# Minibinder designs against PrdX deacylase domain-containing protein 1

The target is PrdX deacylase domain-containing protein 1.

Target sequence: MSSPTLTNQVFQALCSYLNENHITYRQVQHHPTYTSEESSLARDEDIIIDGKALLMKVDDQFHLFVLSAAKKYDSKKIKERFNEKKLRFANSDELYQLTGLVPGSVPPFGHPILPFSLFVDESIIKNEKIAFNAGLLTESIIMQVQDYLKIVQAEVFLFSVDR

Starting binder sequence: MTKEELAEIAENAIGMSDEEFYDVLVELYKQSKDFEEFVEYLKIITPALFFRWGVISEAATEIAEELGSEEAEEIFMDFIADYIY

Folding the sequences together gives this model.
């Protein structure tokens, strides 16, 4: 019997969404990857194009923040943008209840794929491609950033710093 | 602590209750030089225990809060960003 994660509905919904919008993408099946370094090796792609999706609570709501894995998120910039003193990650129960996903598998897509507002760091828009684990630790998608920006509803602002 | 000792901790934790595993993490912190070293140990054990990251996060958060250090909280938040997500 397969586990729910093997038939992950987020992965299927995302692929359907990309196909319906006529997006050209590369799909790579690989062993489970837990870190951006592992994922980049498995995809044979530079870590700079890895679009890391962070599910964080600020202003009493969960939002999805996407930045290049080559950068470090800057909590002060996020807190300042929302005029808030506190910022935290979703815990494991919250992540699973809200998305059905495990950490490391969260794709950089808000509505209608995941039920969150989407914020994209400037480090993503500088790249030609974006790569990510697509709702499963074993499935990567690589697509053009221009296509990504056309089909997501994102606010873009700088919330990263160099590592 | 050696990587062999940490690997054994990770293997034994697979079957533990959350309460038992939390106590293991507290003991691991006590064996650490400081919070930064503790987080380095967490980086080693987390890939094998990624479904238990909630317990890991809770223990590290509570330890950081007890320390009362913005530095400890930031070290932990960076760990989550880089190793969990």

All structures here, and every verdict on whether a change strengthens, weakens or maintains binding, are computed rather than measured.

## Design 1: Phe50→Arg + Ser57→Glu

Phe50→Arg + Ser57→Glu is favored by the calculation over the starting binder. In the binder's fourth helix, Ser57 has no stable partner, whereas the longer Glu57 lies against target Asn91 and Ser92 and hydrogen-bonds to both the backbone and side chain of Ser92. A carboxylate is well suited to accepting such bonds.

In a binder loop, Arg50 keeps the phenylalanine's contact with target Tyr34 but gives up Val102 and Leu137. Binder Trp53 trades packing on target Ser92 and Pro103 for a hydrogen bond to Ser92, and the backbone of binder Tyr85 gains one to target Lys52. The glutamate is a plausible source of the gain, though the replacements are not tested separately here. Both carry forward into the running best.

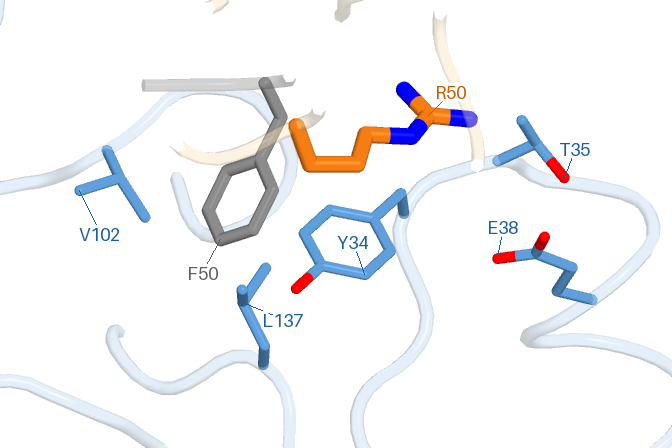
Phe50→Arg beside target Tyr34, Val102 and Leu137, with the old side chain gray, the new one orange and target residues blue. Here and below, any dashes link polar atoms that lie close in one sampled model; a bond that most other predictions lack is treated as absent in the text.

## Design 2: Ile75→Leu

Predicted binding is about the same with Ile75→Leu. The position is in the binder's fifth helix, and neither isomer makes a lasting contact with the target, which probably explains the indifference. The running best keeps Ile75.

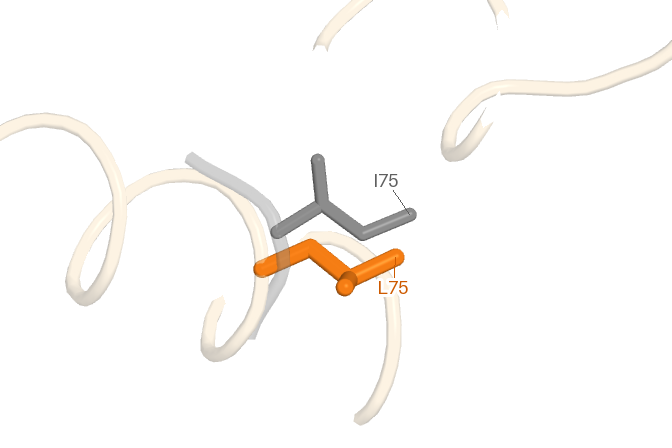
Ile75→Leu, with no target residue near enough to be drawn.

## Design 3: Ile80→Trp + Tyr85→Thr

The calculation disfavors Ile80→Trp + Tyr85→Thr. In the fifth helix, Trp80 rests on target Phe89 as isoleucine does, finding no new partner. Tyr85, the binder's last residue, packs against target Leu54, Leu55 and Phe89 while its hydroxyl bonds to the backbone of Leu55 and Ala90. The short threonine loses all of these, instead touching target Lys52 and making a backbone bond with Gly104.

Elsewhere, binder Glu74 gains a hydrogen bond to target Ser75 and a salt bridge with Lys79, while binder Trp53 loses its bond to Ser92. Removing the tyrosine seems the likeliest cost, but the pair does not isolate it. Neither replacement is kept.

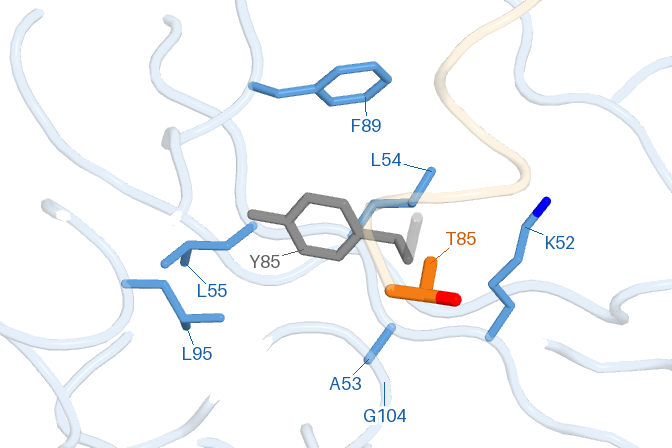
Tyr85→Thr among target Lys52, Leu54, Leu55, Phe89 and Gly104.

## Design 4: Met77→Phe + Ile84→Tyr

With Met77→Phe + Ile84→Tyr, both in the fifth helix, predicted binding is weaker. Phe77 covers target Arg88 and Phe89, just as methionine does. Tyr84 retains the isoleucine's contact with target Pro103 and backbone bond with Gly104. It adds packing against Asn91, Ser92 and Leu95, along with hydrogen bonds to the target backbone from Ala90 to Ser92. These added contacts do not account for the decline, and the running best stands.

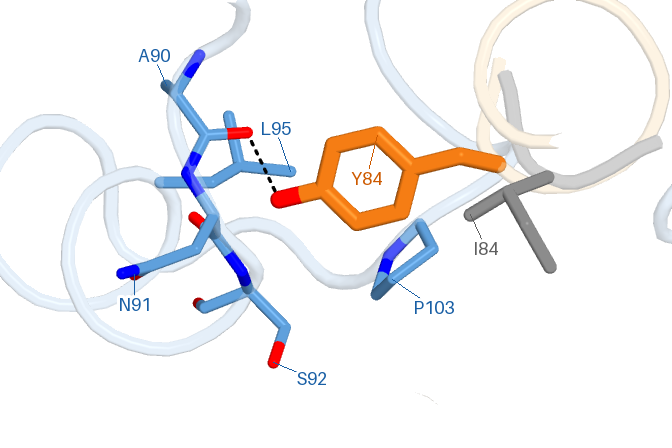
Ile84→Tyr near target Ala90, Asn91, Ser92, Leu95 and Pro103.

## Design 5: Trp53→Tyr + Met77→Phe

Trp53→Tyr + Met77→Phe leaves predicted binding essentially unchanged. In the fourth helix, position 53 exchanges a hydrogen bond to target Ser92 for contact with Pro103, and Phe77 again meets the same partners as methionine. Unless opposing effects cancel, both positions tolerate these large side chains, which casts suspicion on Tyr84 in Design 4. The pair is not adopted.

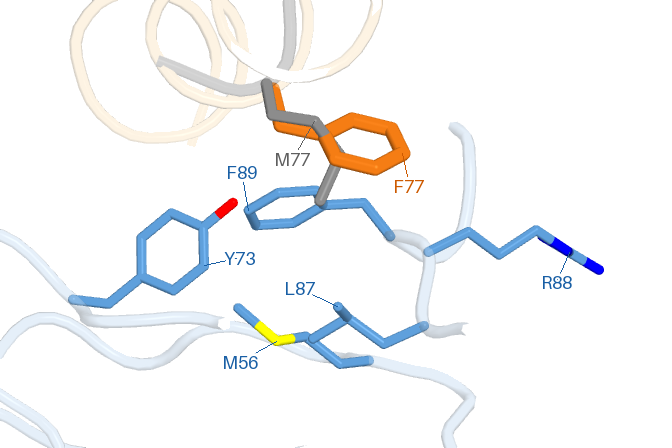
Met77→Phe beside target Tyr73, Leu87, Arg88 and Phe89.

## Design 6: Ala81→Met + Tyr85→His

Ala81→Met + Tyr85→His is strongly disfavored by the calculation. Ala81, in the fifth helix, sets its methyl group against target Tyr73 and Phe89. Methionine keeps Tyr73, leaves Phe89 and reaches Lys52, Leu54 and Leu67, with a backbone bond to Lys52. His85 only grazes target Lys52, Pro103 and Gly104, so the tyrosine's packing and hydrogen bonds are gone. Binder Trp53 picks up target Pro103. The loosened terminus probably matters, and bulk at 81 may contribute. Both replacements are dropped.

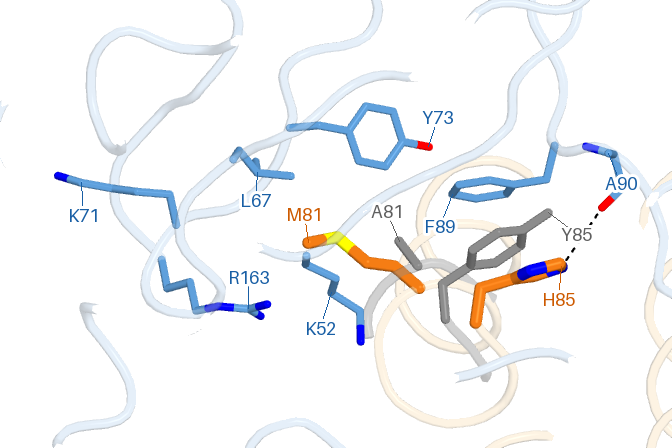
Ala81→Met + Tyr85→His with target Lys52, Leu67, Tyr73, Phe89 and Ala90.

## Design 7: Ala81→Leu

Ala81→Leu alone weakens predicted binding. Leucine retains target Tyr73 and Phe89 and adds Leu54, Lys72 and a backbone bond to Lys52. However, binder Tyr85 loses its own bond to Lys52 and its packing on target Leu55. Since Leu81 and Tyr85 both touch Leu54 and Phe89, the larger side chain may crowd the tyrosine. Alanine stays.

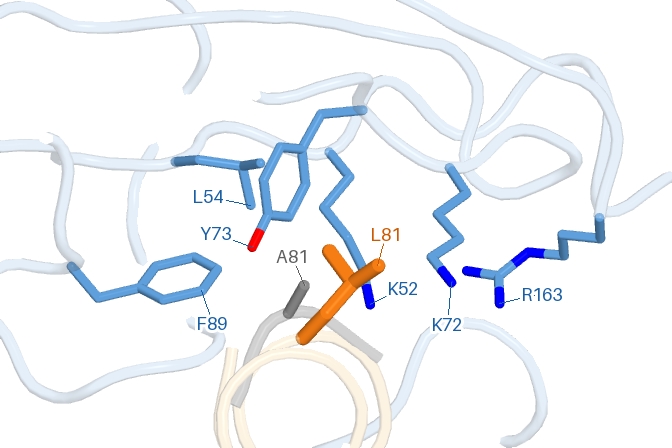
Ala81→Leu among target Lys52, Leu54, Lys72, Tyr73 and Phe89.

## Design 8: Arg50→Pro + Ala81→Gln

Predicted binding is weaker for Arg50→Pro + Ala81→Gln. Pro50 still touches target Tyr34. Gln81 makes the contacts that leucine does, plus a hydrogen bond to the backbone of target Tyr73, while binder Tyr85 and Trp53 lose their bonds to target Lys52 and Ser92, respectively. Proline's constraint on the loop could share the blame, but the result fits the idea that position 81 has little room. Neither replacement carries forward.

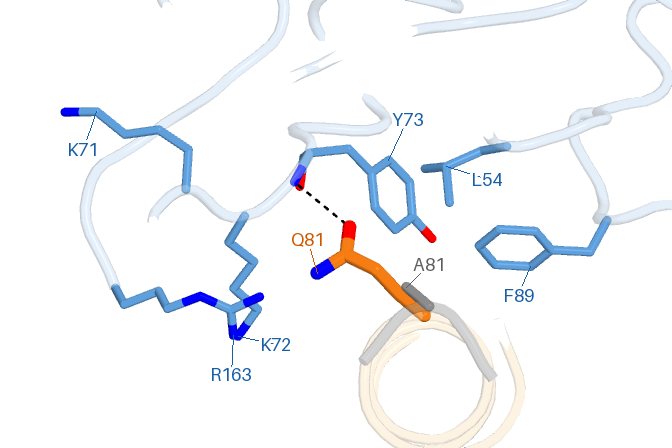
Ala81→Gln next to target Leu54, Lys72, Tyr73 and Phe89.

## Design 9: Tyr85→Ile

Tyr85→Ile makes predicted binding much weaker. Of the tyrosine's contacts, isoleucine preserves only target Leu54, losing Leu55, Phe89 and the hydrogen bonds. This single replacement suggests that hydrophobicity is insufficient here: a short, branched side chain cannot span the surface between the target's strand and the loop bearing Phe89 and Ala90. Tyr85 remains.

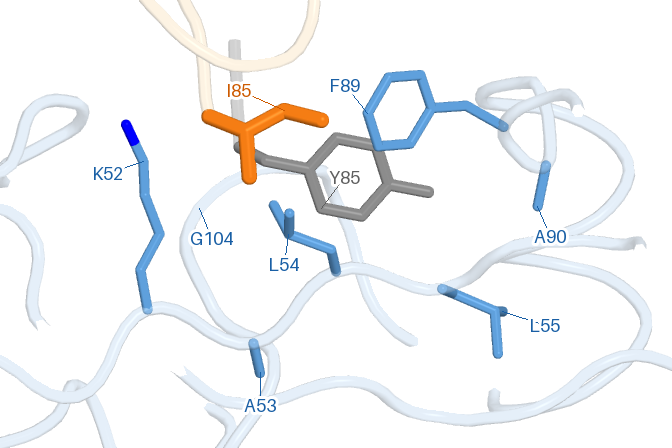
Tyr85→Ile with target Lys52, Leu54, Leu55, Phe89 and Ala90.

## Design 10: Arg50→Phe + Tyr85→Phe

Arg50→Phe + Tyr85→Phe is disfavored by the calculation. The restored Phe50 contacts target Tyr34 and Pro103, and binder Trp53 loses its bond to Ser92. Phe85 preserves the ring's packing and adds target Val106, but without a hydroxyl it cannot bond to the backbone of Leu55 and Ala90. That points to a role for the hydroxyl, although the reversion at 50 may also cost something. The running best is unchanged.

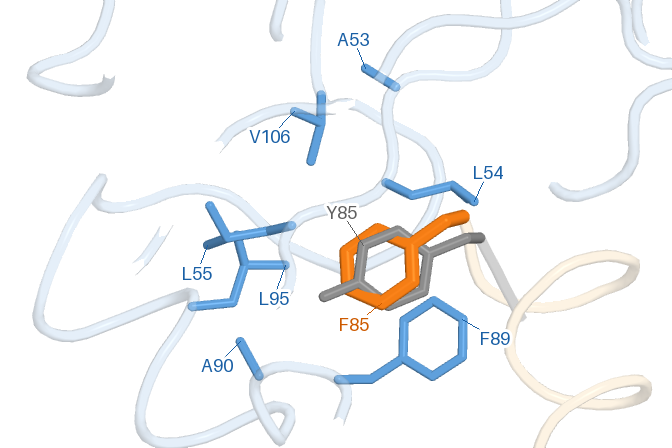
Tyr85→Phe among target Leu54, Leu55, Phe89, Ala90 and Val106.

## Design 11: Arg50→Asn + Tyr85→His

Predicted binding falls sharply with Arg50→Asn + Tyr85→His. Asn50 maintains contact with target Tyr34. His85 leaves the tyrosine's site to lie against target Thr35 and Lys52, bonding to the backbone of Tyr34 and, through its own backbone, to Gly104, Ser105 and Val106. Binder Trp53 and Tyr83 gain target Pro103 and Thr35, respectively. Both histidine designs vacate the Leu54, Leu55 and Phe89 surface, and new polar contacts apparently do not compensate. The pair is set aside.

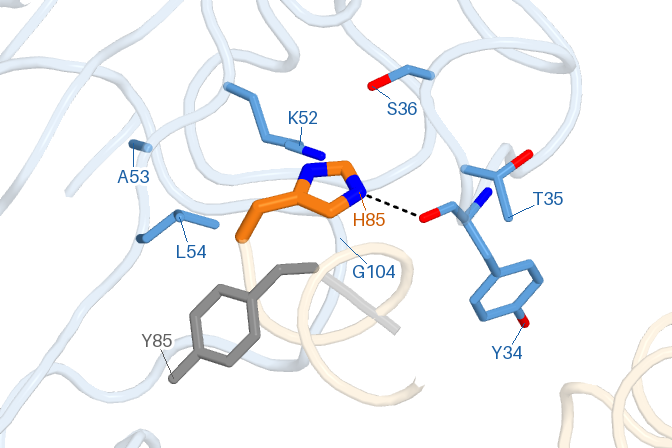
Tyr85→His near target Tyr34, Thr35, Lys52 and Gly104.

## Design 12: Ile84→Tyr

On its own, Ile84→Tyr is disfavored by the calculation. Tyrosine keeps the contacts with target Pro103 and Gly104, packs against Ser92 and bonds to the backbone of Asn91 and Ser92, while binder Trp53 loses its Ser92 bond. Binder Glu57 already engages this patch, so the ring may intrude on a site that is adequately served. As in Design 4, extra contacts bring no predicted benefit, and tyrosine is not kept.

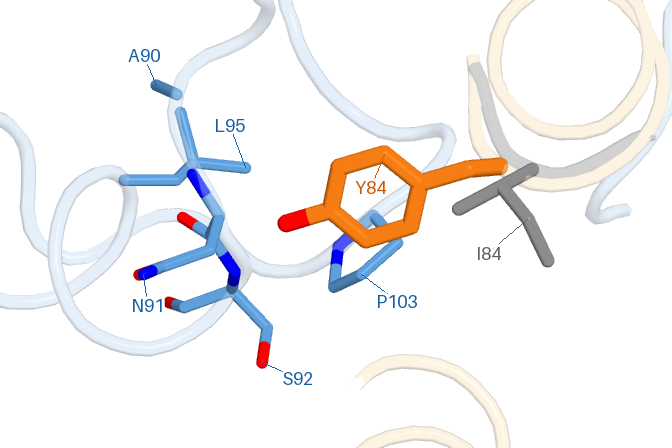
Ile84→Tyr beside target Asn91, Ser92 and Pro103.

## Design 13: Ile84→Gly

Predicted binding is much stronger with Ile84→Gly. Glycine merely brushes target Pro103 and lacks the isoleucine's backbone bond to Gly104, and binder Trp53 loses its bond to Ser92, so these contacts do not explain the gain. One possibility is that a small, flexible residue at the end of the helix lets Tyr85 settle with less strain. In this design it is the Tyr85 backbone that bonds to target Gly104. That reading also fits the poorer result with bulky tyrosine at 84. Gly84 joins Arg50 and Glu57 in the running best.

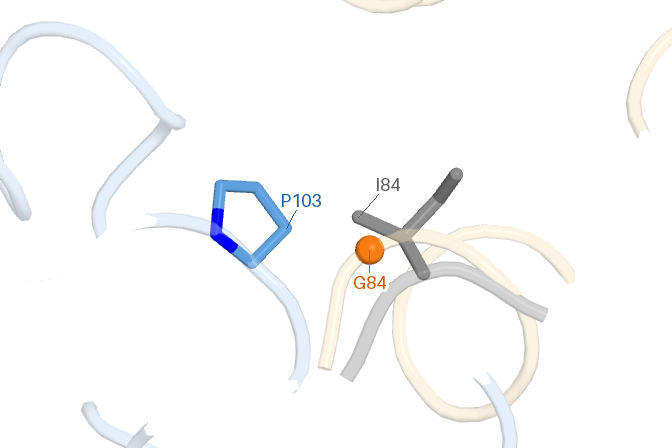
Ile84→Gly next to target Pro103.

## Design 14: Tyr85→Val

Against the new running best, the calculation disfavors Tyr85→Val. Valine holds on to target Phe89 and the backbone bond with Gly104, but loses Leu54, Leu55 and both hydroxyl-mediated bonds. The tyrosine's reach appears to matter beside glycine too, and it is retained.

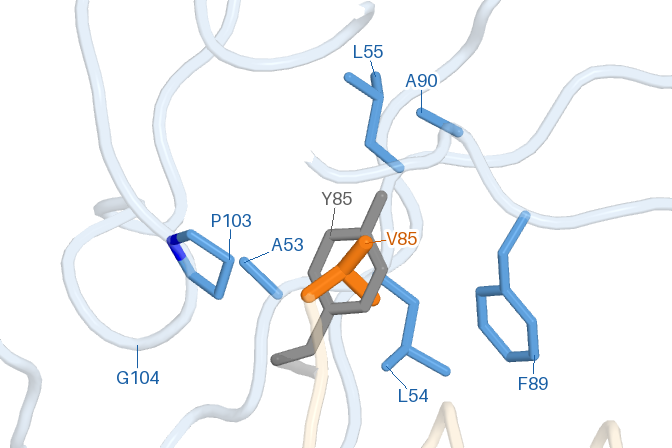
Tyr85→Val with target Leu54, Leu55, Phe89, Ala90 and Gly104.

## Design 15: Glu57→Gln

Glu57→Gln gives far weaker predicted binding. Glutamine still touches target Asn91 but loses the packing and both hydrogen bonds at Ser92. A new salt bridge from binder Arg50 to target Glu38 and contact between binder Trp53 and target Pro103 do not make up the difference. Because the two side chains are nearly the same size, the charged carboxylate, a stronger hydrogen-bond acceptor, is probably what counts. Glu57 stays.

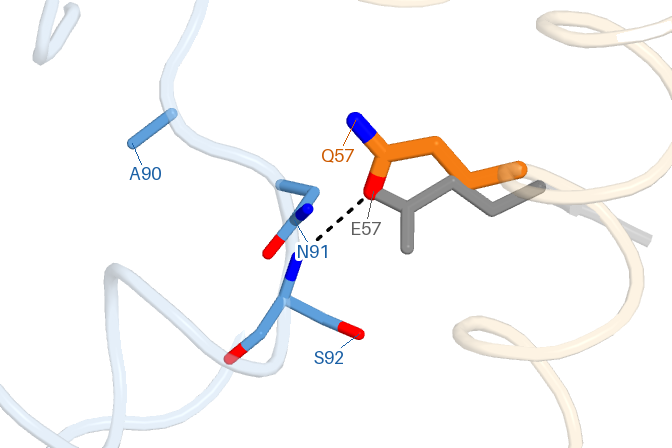
Glu57→Gln beside target Ala90, Asn91 and Ser92.

## Design 16: Arg50→Ser + Gly54→Gln

The calculation disfavors Arg50→Ser + Gly54→Gln. Ser50 keeps contact with target Tyr34. In the fourth helix, Gly54 scarcely reaches target Ser92, whereas Gln54 hydrogen-bonds to Asp93. Binder Trp53 and Asp78 also gain packing against target Pro103 and Lys72, respectively. The contacts offer no clear reason for the decline, and neither replacement is carried forward.

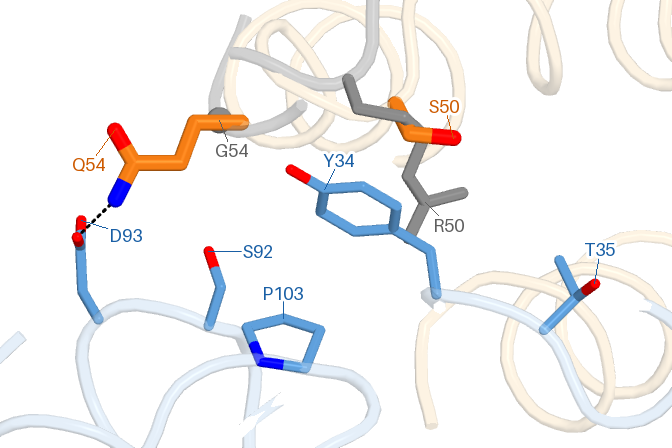
Arg50→Ser + Gly54→Gln near target Tyr34, Ser92, Asp93 and Pro103.

## Design 17: Arg50→Tyr

Arg50→Tyr makes little difference to predicted binding. Tyrosine touches target Thr35 as well as Tyr34, and binder Tyr83 also gains Thr35. The extra coverage of this target loop seems to add little, and the running best keeps arginine.

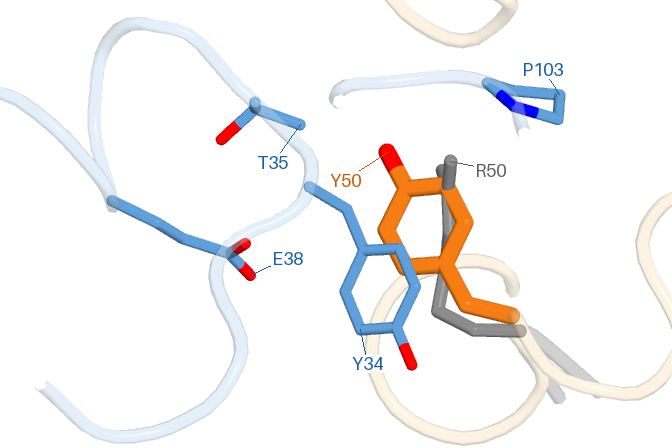
Arg50→Tyr beside target Tyr34, Thr35, Glu38 and Pro103.

## Phe50→Arg + Ser57→Glu + Ile84→Gly

The best overall is Design 13, which carries Phe50→Arg + Ser57→Glu + Ile84→Gly. Its predicted binding is much stronger than that of the starting binder, and its interface is modelled with confidence.

Final binder sequence: MTKEELAEIAENAIGMSDEEFYDVLVELYKQSKDFEEFVEYLKIITPALRFRWGVIEEAATEIAEELGSEEAEEIFMDFIADYGY

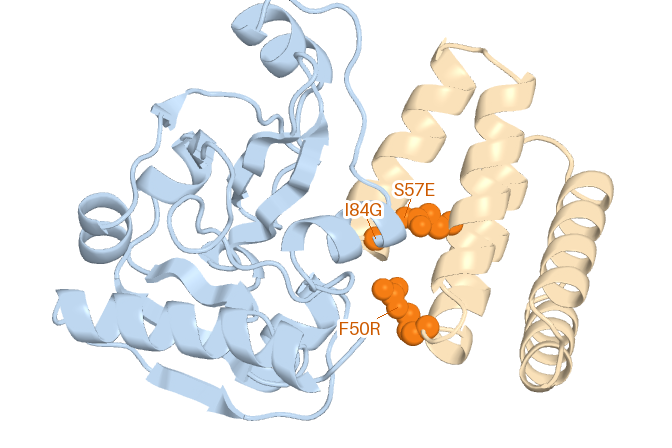
The whole final complex, with the target pale blue, the binder pale orange and side chains that differ from the start as orange spheres.

## What the target wants from a binder

The predictions favor two anchors. One is tyrosine at binder position 85, with its ring against target Leu54, Leu55 and Phe89 and its hydroxyl bonded to the backbone of Leu55 and Ala90. The other is glutamate at 57, accepting hydrogen bonds from target Ser92. Near the tyrosine they favor small residues: glycine at 84, and alanine at 81 against target Tyr73 and Phe89.

Binder Met77 and Ile80 supply further hydrophobic cover for target Phe89. Binder Asp78 and Asp82 form modelled salt bridges with target Lys72 and Arg163, respectively, though neither aspartate is tested by replacement. There is some latitude at position 50, where arginine and tyrosine fare alike against target Tyr34, and at 75, which makes no lasting contact.

The calculations argue against replacing Tyr85, neutralizing Glu57 or adding bulk at 81 or 84, even when the larger side chain makes more contacts.